# Shaping a nanobody against an N-acetyltransferase domain

The target is an N-acetyltransferase domain-containing protein from Bacteroidota, and the sequence here may be just one domain of it. The binding site lies mainly on helices, with adjoining loops.

Target sequence: MKEIPHEIRHNEKNMRFEVEEAGEVAHLEYRLYKGDMALMHTEVPSALEGKGVASALVKYAFAYAAAHHLPVMVYCPYVAAFIQRHPEYQAQVDTKNNRS

Starting nanobody (VHH): EVQLVESGGGLVRAGGSLRLSCAASLRGLNEGLIIMGWFRQDPGKEREFVAAINSRSGGTSYPDSVKGRFTISKDNARNAVYLQMNNLKPEDTAVYYCAVLDLAVTSDDGQYYWGQGTQVTVSS

The predicted pose of the binder on its target:
């Protein structure tokens, strides 16, 4: 099943990437930390489930981070699961800030 | 136009080493927005992820099955990606494909580019 293309809005003030359809808003929250983009939380309203919205938000966040020279930190469970399905994206995940 | 050409496959005994190369023409892609990598496949099965490297940062990723034995590297001047495979096992036998993921494409399937593949056979 193919994912449906979505228009992604970057809400810089609230540090979120968003998809709005029919008055419903899905988003992926991030924070900037030590030169990284930390992906914190993904929220998809039930009305938008099953349309590939969360996956599209994650892909957009990785594209944005790469374009801005930001390694990604993964705190969001959905993003972690996405990487398990697409392990090549792990190459953009920052391992240095997570070392301790 | 994107073109990927693999080389370096062959027959090797278990415990041996091989180095795969991928000559890449990445015309039309933004170097800062790509991940290069290797996948492998047995006939009739789905491709299995083997290694990836972020072209700009040099960050890498490997599954547990090859971690510590395989190393991906790149040569930006030659647009080439390499896979050093050490301590090879019969289960590493497969056709190995060079791949490029274009991060700028965020639609359904993303934008993957594939080479033609090179056979690696590991005898016991």
């Amino acid at each position: 099943m193919k994912e449906i293309p979505h228009e992604i809005r970057h809400n810089e003030k609230n540090m979120r990437f968003e998809v709005e359809e029919a008055g419903e808003v899905a988003h992926l929250e991030y924070r900037l930390y030590k030169g990284d983009m930390a992906l914190m939380h993904t929220e998809v309203p039930s009305a938008l489930e099953g349309k590939g919205v969360a996956s599209a938000l994650v892909k957009y966040a990785f594209a944005y981070a790469a374009a801005h020279h930001l390694p990604v930190m993964v705190y969001c469970p959905y993003v972690a699961a996405f990487i398990q399905r697409h392990p090549e994206y792990q190459a953009q995940v920052d391992t240095k800030n997570n070392r301790s | 136009e994107v073109q990927l050409v693999e080389s370096g496959g062959g027959l090797v005994r278990a415990g041996g080493s091989l180095r795969l190369s991928c000559a890449a023409s990445l015309r039309g892609l933004n170097e800062g927005l790509i991940i290069m990598g290797w996948f492998r496949q047995d006939p009739g099965k789905e491709r299995e992820f083997v290694a990836a490297i972020n072209s700009r940062s040099g960050g890498t990723s490997y599954p547990d099955s090859v971690k510590g034995r395989f190393t991906i590297s790149k040569d930006n001047a030659r647009n080439a990606v390499y896979l050093q495979m050490n301590n090879l096992k019969p289960e590493d036998t497969a056709v190995y494909y060079c791949a490029v993921l274009d991060l700028a494409v965020t639609s359904d399937d993303g934008q993957y580019y594939w080479g033609q593949g090179t056979q690696v056979t590991v005898s016991s």

Numbering runs sequentially along each chain, with no antibody scheme. All structures and effects come from a prediction model, so real binding may differ.

At the start, the binder's CDR1 rests on target Ala66, Ala67, Glu88 and Ala91. CDR2 and the framework lie along target Pro87 to Ala91, while CDR3 reaches target Glu3, Lys59, Tyr60, Glu88 and Tyr89. Every edit is in the binder, and each mutant is made from and compared with the baseline, the best design so far.

## Mutant 1

What happens when CDR1 receives Gly32Asp, Leu33Ile and Ile35Thr?

Result: Predicted affinity decreases sharply, and the starting design remains the baseline. There, Gly32 grazes target Ala66, Leu33 rests on target Ala66 and Ala67, and Ile35 meets target Glu88 and Ala91. The mutant cannot be placed reliably. Reshaping one hydrophobic side chain and making another smaller and polar may spoil the fit, but no edit is tested alone.

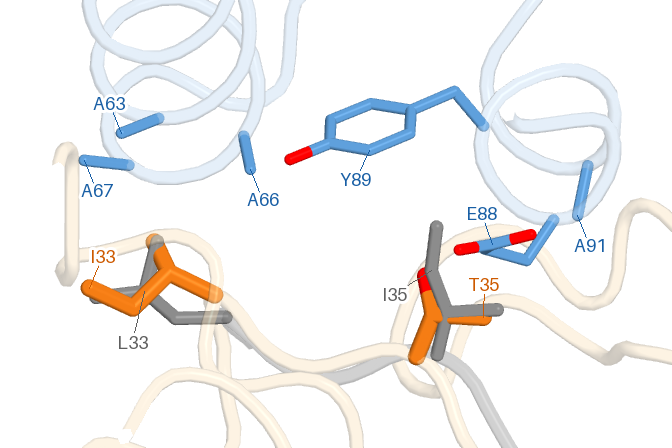
Leu33Ile and Ile35Thr near target Ala66, Ala67, Glu88 and Ala91, with old side chains gray, new ones orange and target residues blue. Dashes in these pictures mark polar contacts in a single prediction; the text follows the consensus of the predictions, so the two can differ.

## Mutant 2

How does Gly32Asp in CDR1 fare alongside Asn54Leu in CDR2?

Result: Predicted affinity increases, and both edits enter the baseline. Asn54 lies against target Ala91, whereas leucine covers target Gln92 too. Asp32 only brushes target Ala66 and His69. Elsewhere, binder Ile35 gains contact with target Gln92, and binder Gln111 hydrogen-bonds to target Tyr89. Wider nonpolar contact at 54 is a plausible cause, though the edits share the credit.

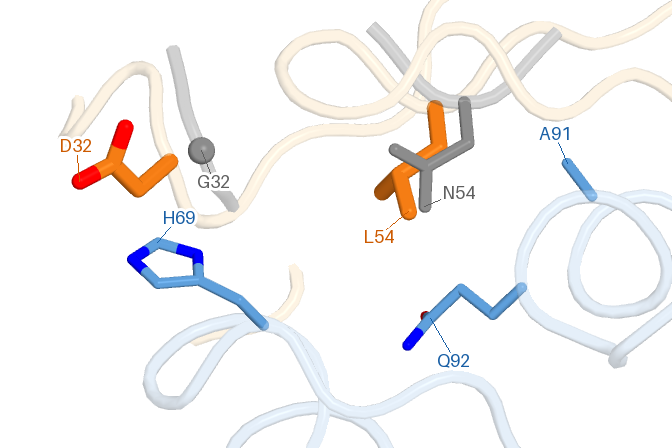
Asn54Leu and Gly32Asp with target His69, Ala91 and Gln92.

## Mutant 3

What does Gln111Tyr do in CDR3?

Result: The edit brings a large decrease in predicted affinity and is dropped. Gln111 hydrogen-bonds to target Tyr89, but the tyrosine version has no dependable binding arrangement. A rigid aromatic ring may be too bulky where a slender amide fits.

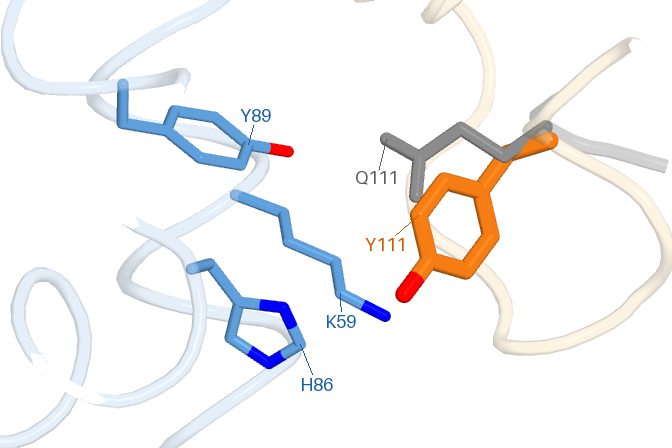
Gln111Tyr with target Lys59, His86 and Tyr89.

## Mutant 4

What follows from Ile35Val in CDR1 plus Ile53Leu in CDR2?

Result: Predicted affinity decreases, so the baseline stands. Ile35 sits against target Glu88 and Gln92, while valine, one carbon smaller, only skims Glu88. Position 53 stays at the fringe of target Ala91 with either side chain. Binder Ser61 also loses its hydrogen bond to the backbone of target Pro87. Shorter reach at 35 is the likelier cause, although Leu53 could contribute.

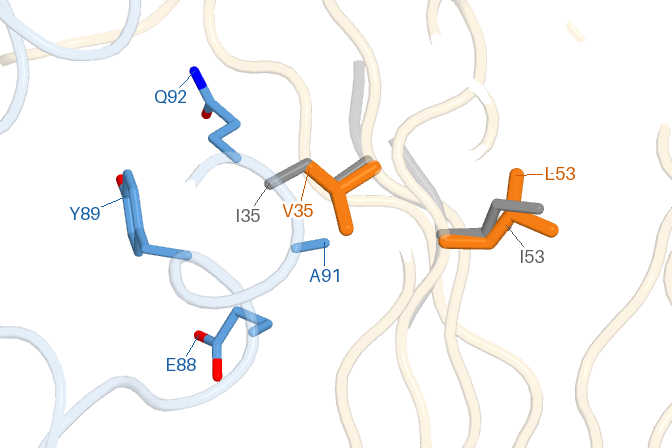
Ile35Val and Ile53Leu with target Glu88, Ala91 and Gln92.

## Mutant 5

How does the binder respond to Ile35Thr in CDR1 with Ser107Gln in CDR3?

Result: A steep decrease in predicted affinity rules out the pair. In the baseline, Ile35 meets target Glu88 and Gln92, and Ser107 lightly touches target Lys59. The mutant's position is uncertain. Ile35Thr is shared with mutant 1, which hints that this site needs hydrophobic bulk, but the longer Gln107 may also matter.

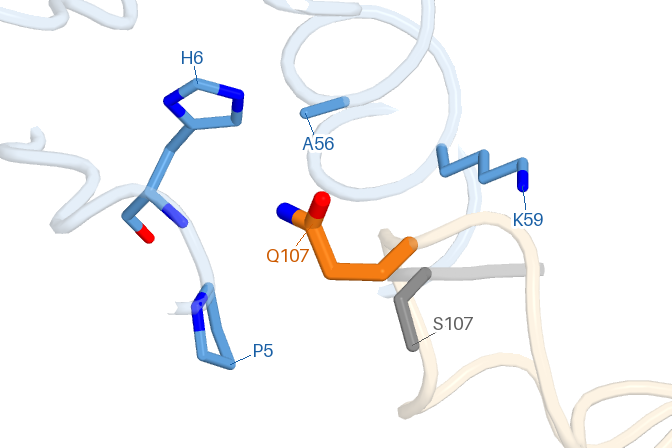
Ser107Gln with target His6, Ala56 and Lys59.

## Mutant 6

What is the effect of Leu54Asp in CDR2?

Result: Predicted affinity decreases greatly, and leucine stays. It covers target Ala91 and Gln92, whereas aspartate leaves the model without a convincing complex. Neither target residue offers a positive charge, so taking a carboxylate out of water here is probably costly.

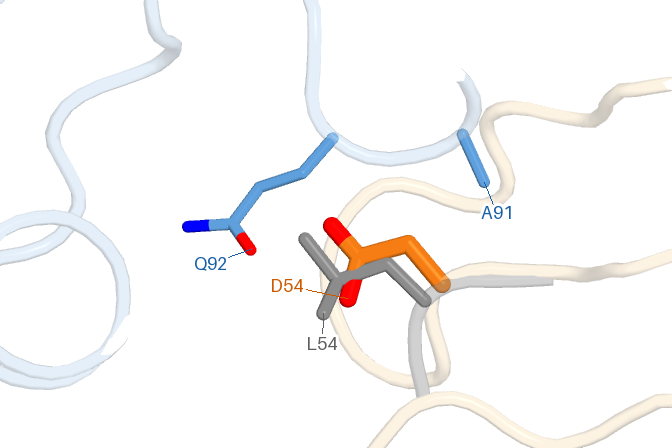
Leu54Asp beside target Ala91 and Gln92.

## Mutant 7

What do Leu101Met and Val105His do together in CDR3?

Result: The pair decreases predicted affinity and is not kept. Leu101 leans on target Tyr89, and Val105 has no consistent partner. No trustworthy placement emerges for the mutant. Flexible, unbranched methionine may fill the space less well than a branched side chain, but histidine's share is unknown.

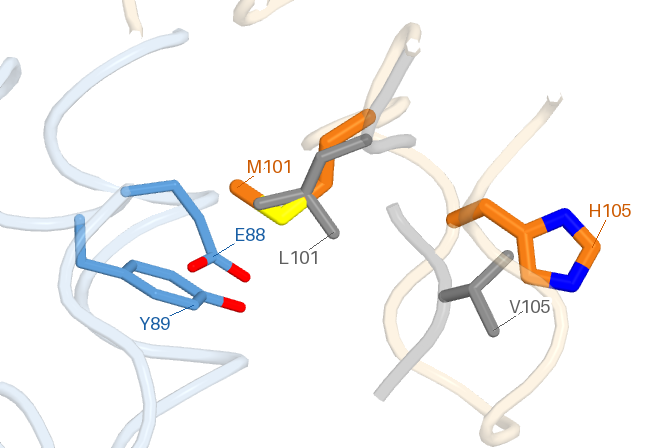
Leu101Met and Val105His, shown with target Glu88 and Tyr89.

## Mutant 8

How does Ala52Thr in CDR2 affect the design?

Result: Predicted affinity decreases markedly, leaving the baseline unchanged. The methyl group of binder Ala52 sits against target Glu88, and with threonine the model cannot settle on a complex. The space probably has no room for a larger, branched side chain.

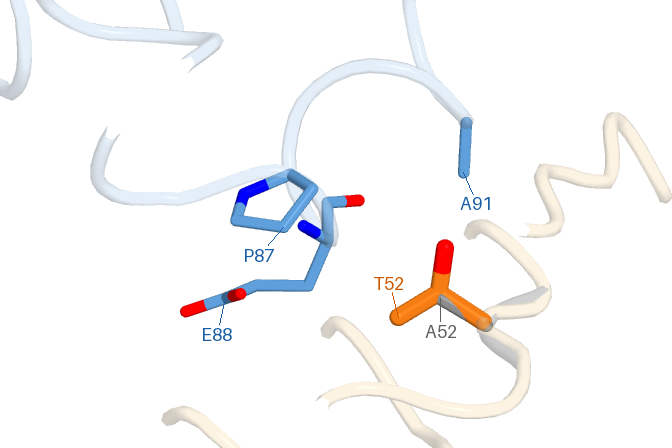
Ala52Thr, laid onto the baseline's pose, with target Pro87, Glu88 and Ala91.

## Mutant 9

What comes of Thr106Ile in CDR3?

Result: This edit increases predicted affinity and joins the baseline. Threonine lies against target Lys59 and Tyr60. Isoleucine keeps both contacts and reaches target Ile8, while binder Gln111 gains a hydrogen bond to target Lys59. Exchanging a hydroxyl for an ethyl group seems to suit a patch made of an aliphatic side chain, an aromatic ring and lysine's carbon stem.

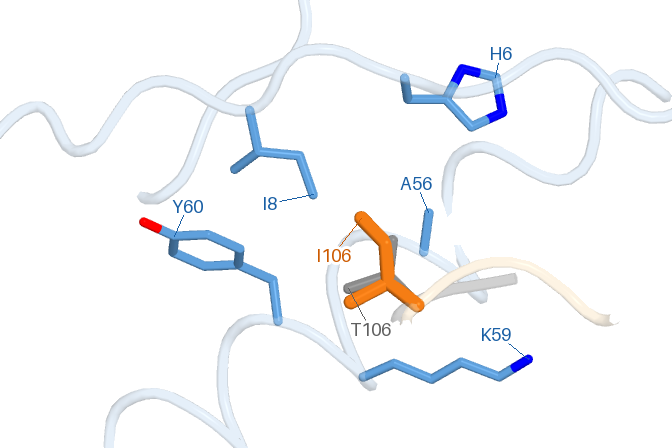
Thr106Ile with target Ile8, Lys59 and Tyr60.

## Mutant 10

What about Val105Ile in CDR3?

Result: Predicted affinity is essentially unchanged, and valine is retained. Valine makes no lasting target contact, while isoleucine reaches target Lys2. That residue is near the chain's end and may be too mobile for the contact to add much.

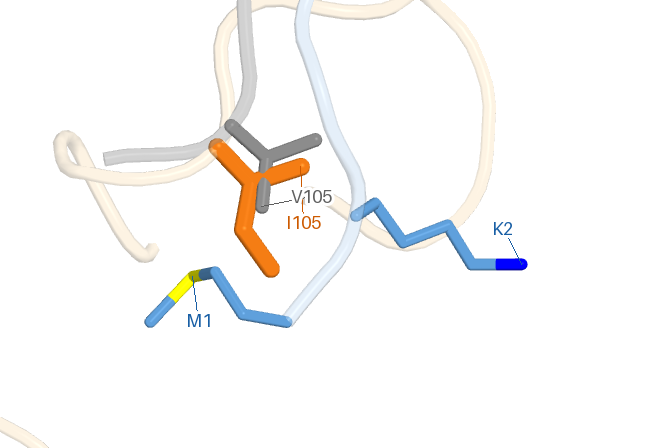
Val105Ile near target Met1 and Lys2.

## Mutant 11

What does Gly59Pro do in CDR2?

Result: Predicted affinity increases, making this mutant the baseline. Glycine and proline both merely brush target Ala91. Binder Arg56 loses contact with target His69, and target Lys59 loses a salt bridge to binder Asp108 and its hydrogen bond to binder Gln111. These contacts do not explain the gain. Proline restricts the backbone and may hold CDR2 in a useful shape.

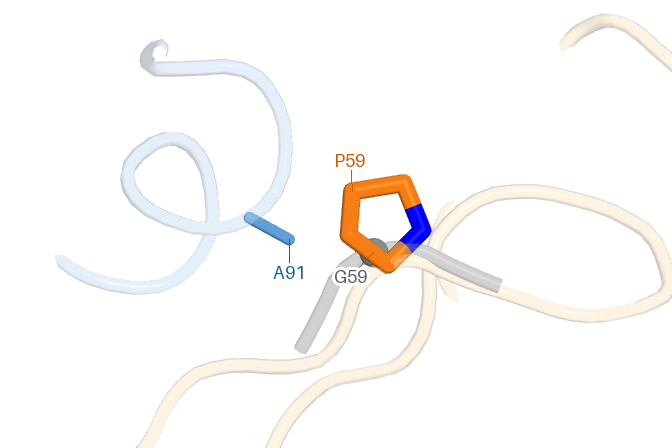
Gly59Pro beside target Ala91.

## Mutant 12

How do Ile35Val in CDR1 and Tyr112Leu in CDR3 perform together?

Result: There is a large decrease in predicted affinity, and neither edit is kept. Ile35 and Tyr112 both press against target Glu88, with the tyrosine also hydrogen-bonding to it. Their replacements hardly reach it. Binder Phe49 and Ala52 lose contact with that glutamate too, although binder Leu101 gains it. Leucine has no hydroxyl to offer the carboxylate, and the two smaller side chains together appear to loosen its enclosure.

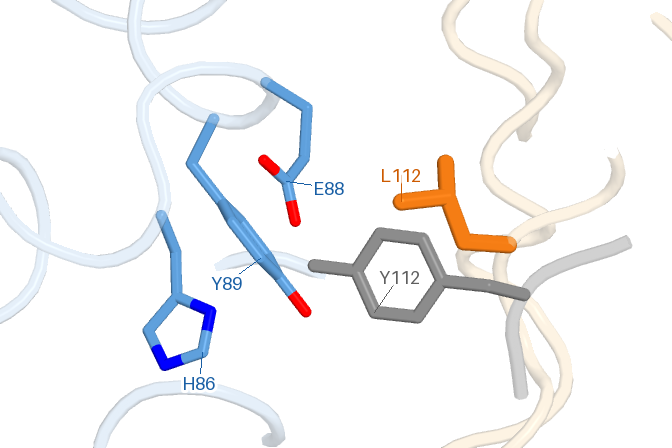
Tyr112Leu with target His86, Glu88 and Tyr89.

## Mutant 13

What happens with Leu54Ala in CDR2?

Result: Predicted affinity decreases substantially, so Leu54 remains. Leucine rests on target Gln92, whereas alanine only grazes target Ala91 and Gln92. Binder Phe39 loses contact with target Glu88, as does binder Ile106 with target Ile8. Binder Ser61 regains its bond to the target Pro87 backbone and binder Ser107 meets target Glu3, without making up the loss. Together with mutant 6, this suggests that 54 needs both size and nonpolar character.

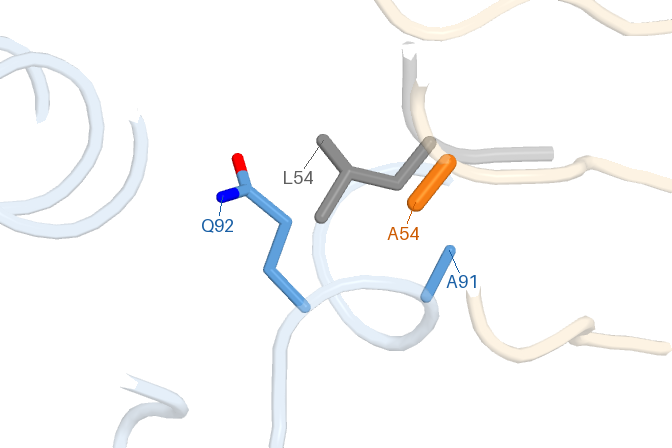
Leu54Ala beside target Ala91 and Gln92.

## Mutant 14

How does Gln111Asn in CDR3 compare?

Result: Predicted affinity holds about level, and the baseline stays. Gln111 has no persistent partner in this baseline, and asparagine just skims target Lys59 and Tyr89. The salt bridge from binder Asp108 to target Lys59 returns without evident benefit. Position 111 appears to accept either amide, unlike the bulky tyrosine.

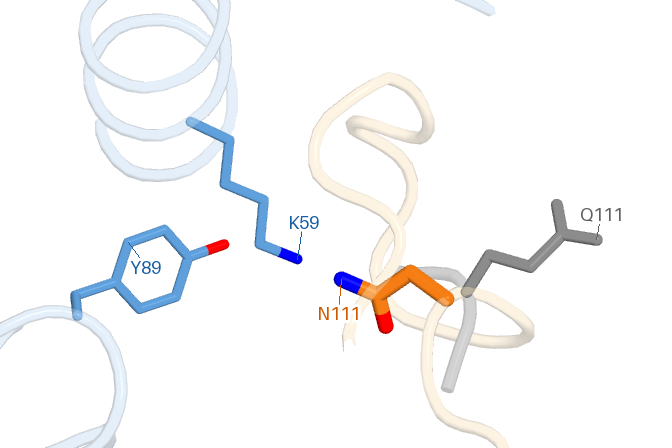
Gln111Asn with target Lys59 and Tyr89.

## Mutant 15

What is the effect of Asp109Leu in CDR3?

Result: Predicted affinity decreases, and the edit is discarded. Aspartate has no regular target contact, and leucine only brushes target Glu3. Target Lys59 gains a salt bridge with binder Asp108 and contact with binder Gln111, so the contacts do not account for the decline. An exposed loop position may simply suit a charged residue better.

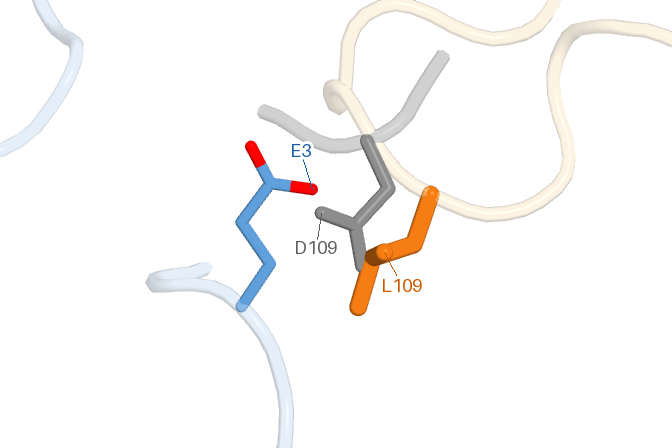
Asp109Leu near target Glu3.

## Mutant 16

What follows when CDR3 takes Ile106Ala and Asp108Ile?

Result: The mutant shows a steep decrease in predicted affinity and is set aside. In the baseline, Ile106 nestles against target Ile8, Lys59 and Tyr60, while Asp108 lightly touches target Glu3, Gly52 and Lys59. The mutant has no reliable docking position. Alanine probably leaves the hydrophobic patch unfilled, though removing the charge at 108 may also hurt.

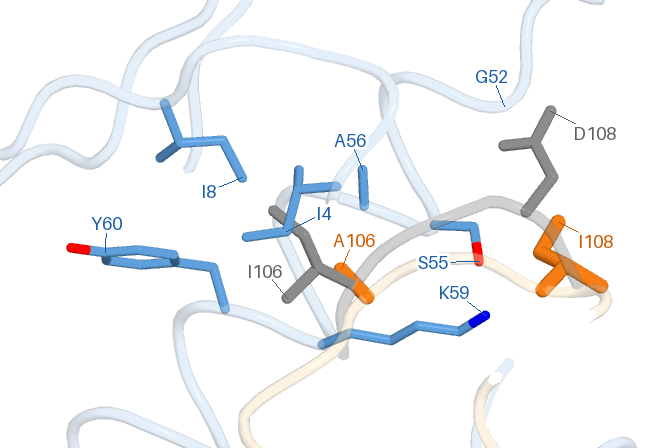
Ile106Ala and Asp108Ile with target Ile8, Gly52, Lys59 and Tyr60.

## Mutant 17

How do Val105Pro and Gly110Arg act together in CDR3?

Result: Predicted affinity decreases strongly, and the baseline holds. Neither original residue touches the target consistently, yet the mutant cannot be positioned with confidence. Lost contacts offer no explanation. Adding proline and removing glycine both limit backbone angles, which could distort the loop carrying binder Ile106.

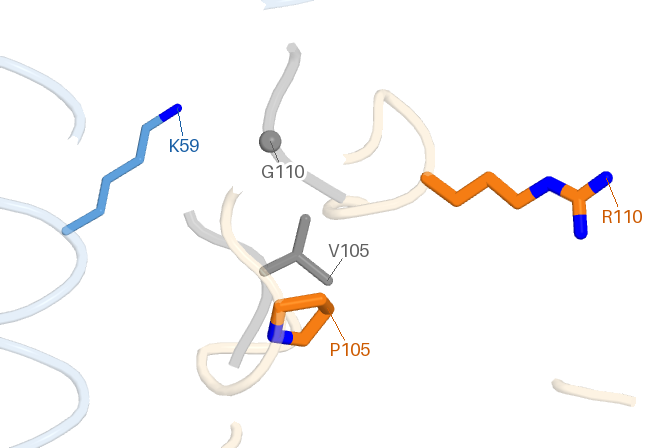
Val105Pro and Gly110Arg, shown with target Lys59.

## Mutant 18

What do Val105Tyr, Asp108Pro and Gly110Leu do to CDR3?

Result: All three are left behind after a large decrease in predicted affinity. Of the original residues, only Asp108 makes even light, regular contact, with target Glu3, Gly52 and Lys59. The mutant's placement is unresolved. As in mutant 17, a proline arrives and Gly110 goes, so altered loop shape is plausible, but no single edit can be blamed.

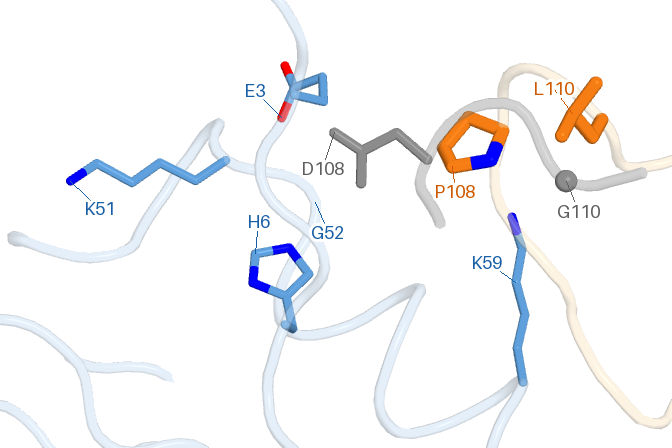
Asp108Pro and Gly110Leu, laid onto the baseline's pose, with target Glu3, Gly52 and Lys59.

## Mutant 19

What comes of Leu101Ile, Ser107Thr and Gln111Asn in CDR3?

Result: Predicted affinity increases, and all three enter the baseline. Position 101 shifts from target Tyr89 to target Glu88, while binder Ile35 picks up Tyr89. The backbone hydrogen bond from 107 to target Lys59 disappears, and neither Thr107 nor position 111, before or after, has a steady partner. Gln111Asn alone is neutral in mutant 14, so the gain probably involves the other edits, perhaps through a closer fit around target Glu88.

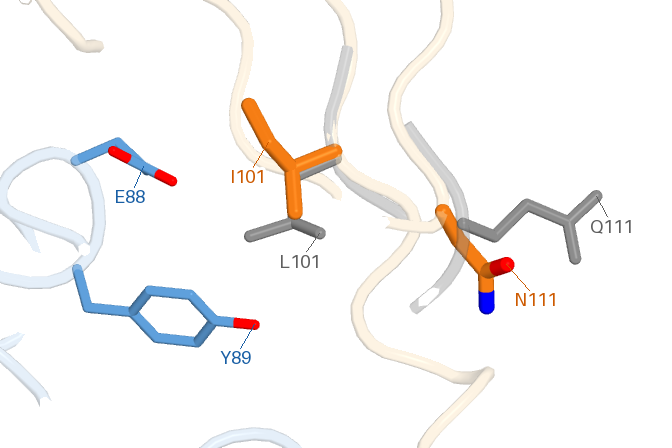
Leu101Ile and Gln111Asn, shown with target Glu88 and Tyr89.

## The resulting design

Mutant 19 is the best overall, carrying Gly32Asp, Asn54Leu, Gly59Pro, Leu101Ile, Thr106Ile, Ser107Thr and Gln111Asn. Its predicted affinity is far above that of the start, although the modelled interface is only moderately certain.

Final sequence: EVQLVESGGGLVRAGGSLRLSCAASLRGLNEDLIIMGWFRQDPGKEREFVAAILSRSGPTSYPDSVKGRFTISKDNARNAVYLQMNNLKPEDTAVYYCAVIDLAVITDDGNYYWGQGTQVTVSS

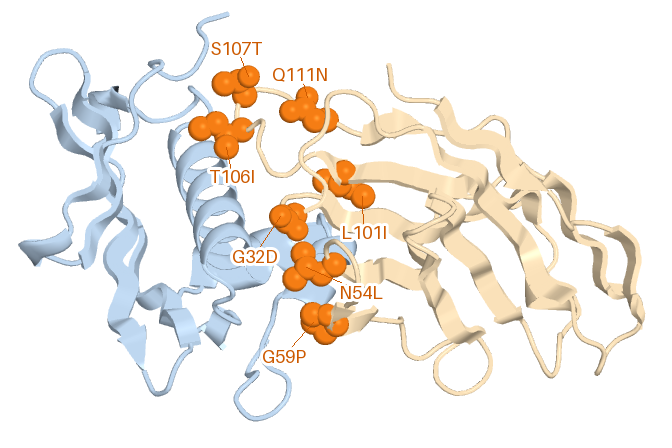
The whole final complex, with the target pale blue, the binder pale orange and side chains that differ from the start as orange spheres.

## What this target wants from a binder

The predictions favor a close enclosure of target Glu88. Binder Ile35, Phe39, Phe49, Ala52 and Ile101 surround it, and Tyr112 adds a hydrogen bond. Position 52 appears to need a small side chain. Every mutant that shrinks 35 or replaces 112 fares worse, although always with other edits present.

Around this center, the predictions favor sizeable aliphatic side chains: Leu54 against target Gln92, and Ile106 against target Ile8, Ala56, Lys59 and Tyr60. Binder Leu33 covers target Ala66 and Ala67, and binder Leu103 meets target Ala63 and Tyr89. Proline is preferred to glycine at binder position 59, possibly for loop shape.

The modelled results argue against aspartate or alanine at binder position 54, threonine at 52, leucine at 109 and tyrosine at 111. Combined edits that put proline into CDR3 and replace Gly110 also look risky. Added polar contacts with target Lys59 do not reliably raise predicted affinity, and the predictions lean instead toward well-fitted nonpolar side chains on loops that keep their shape.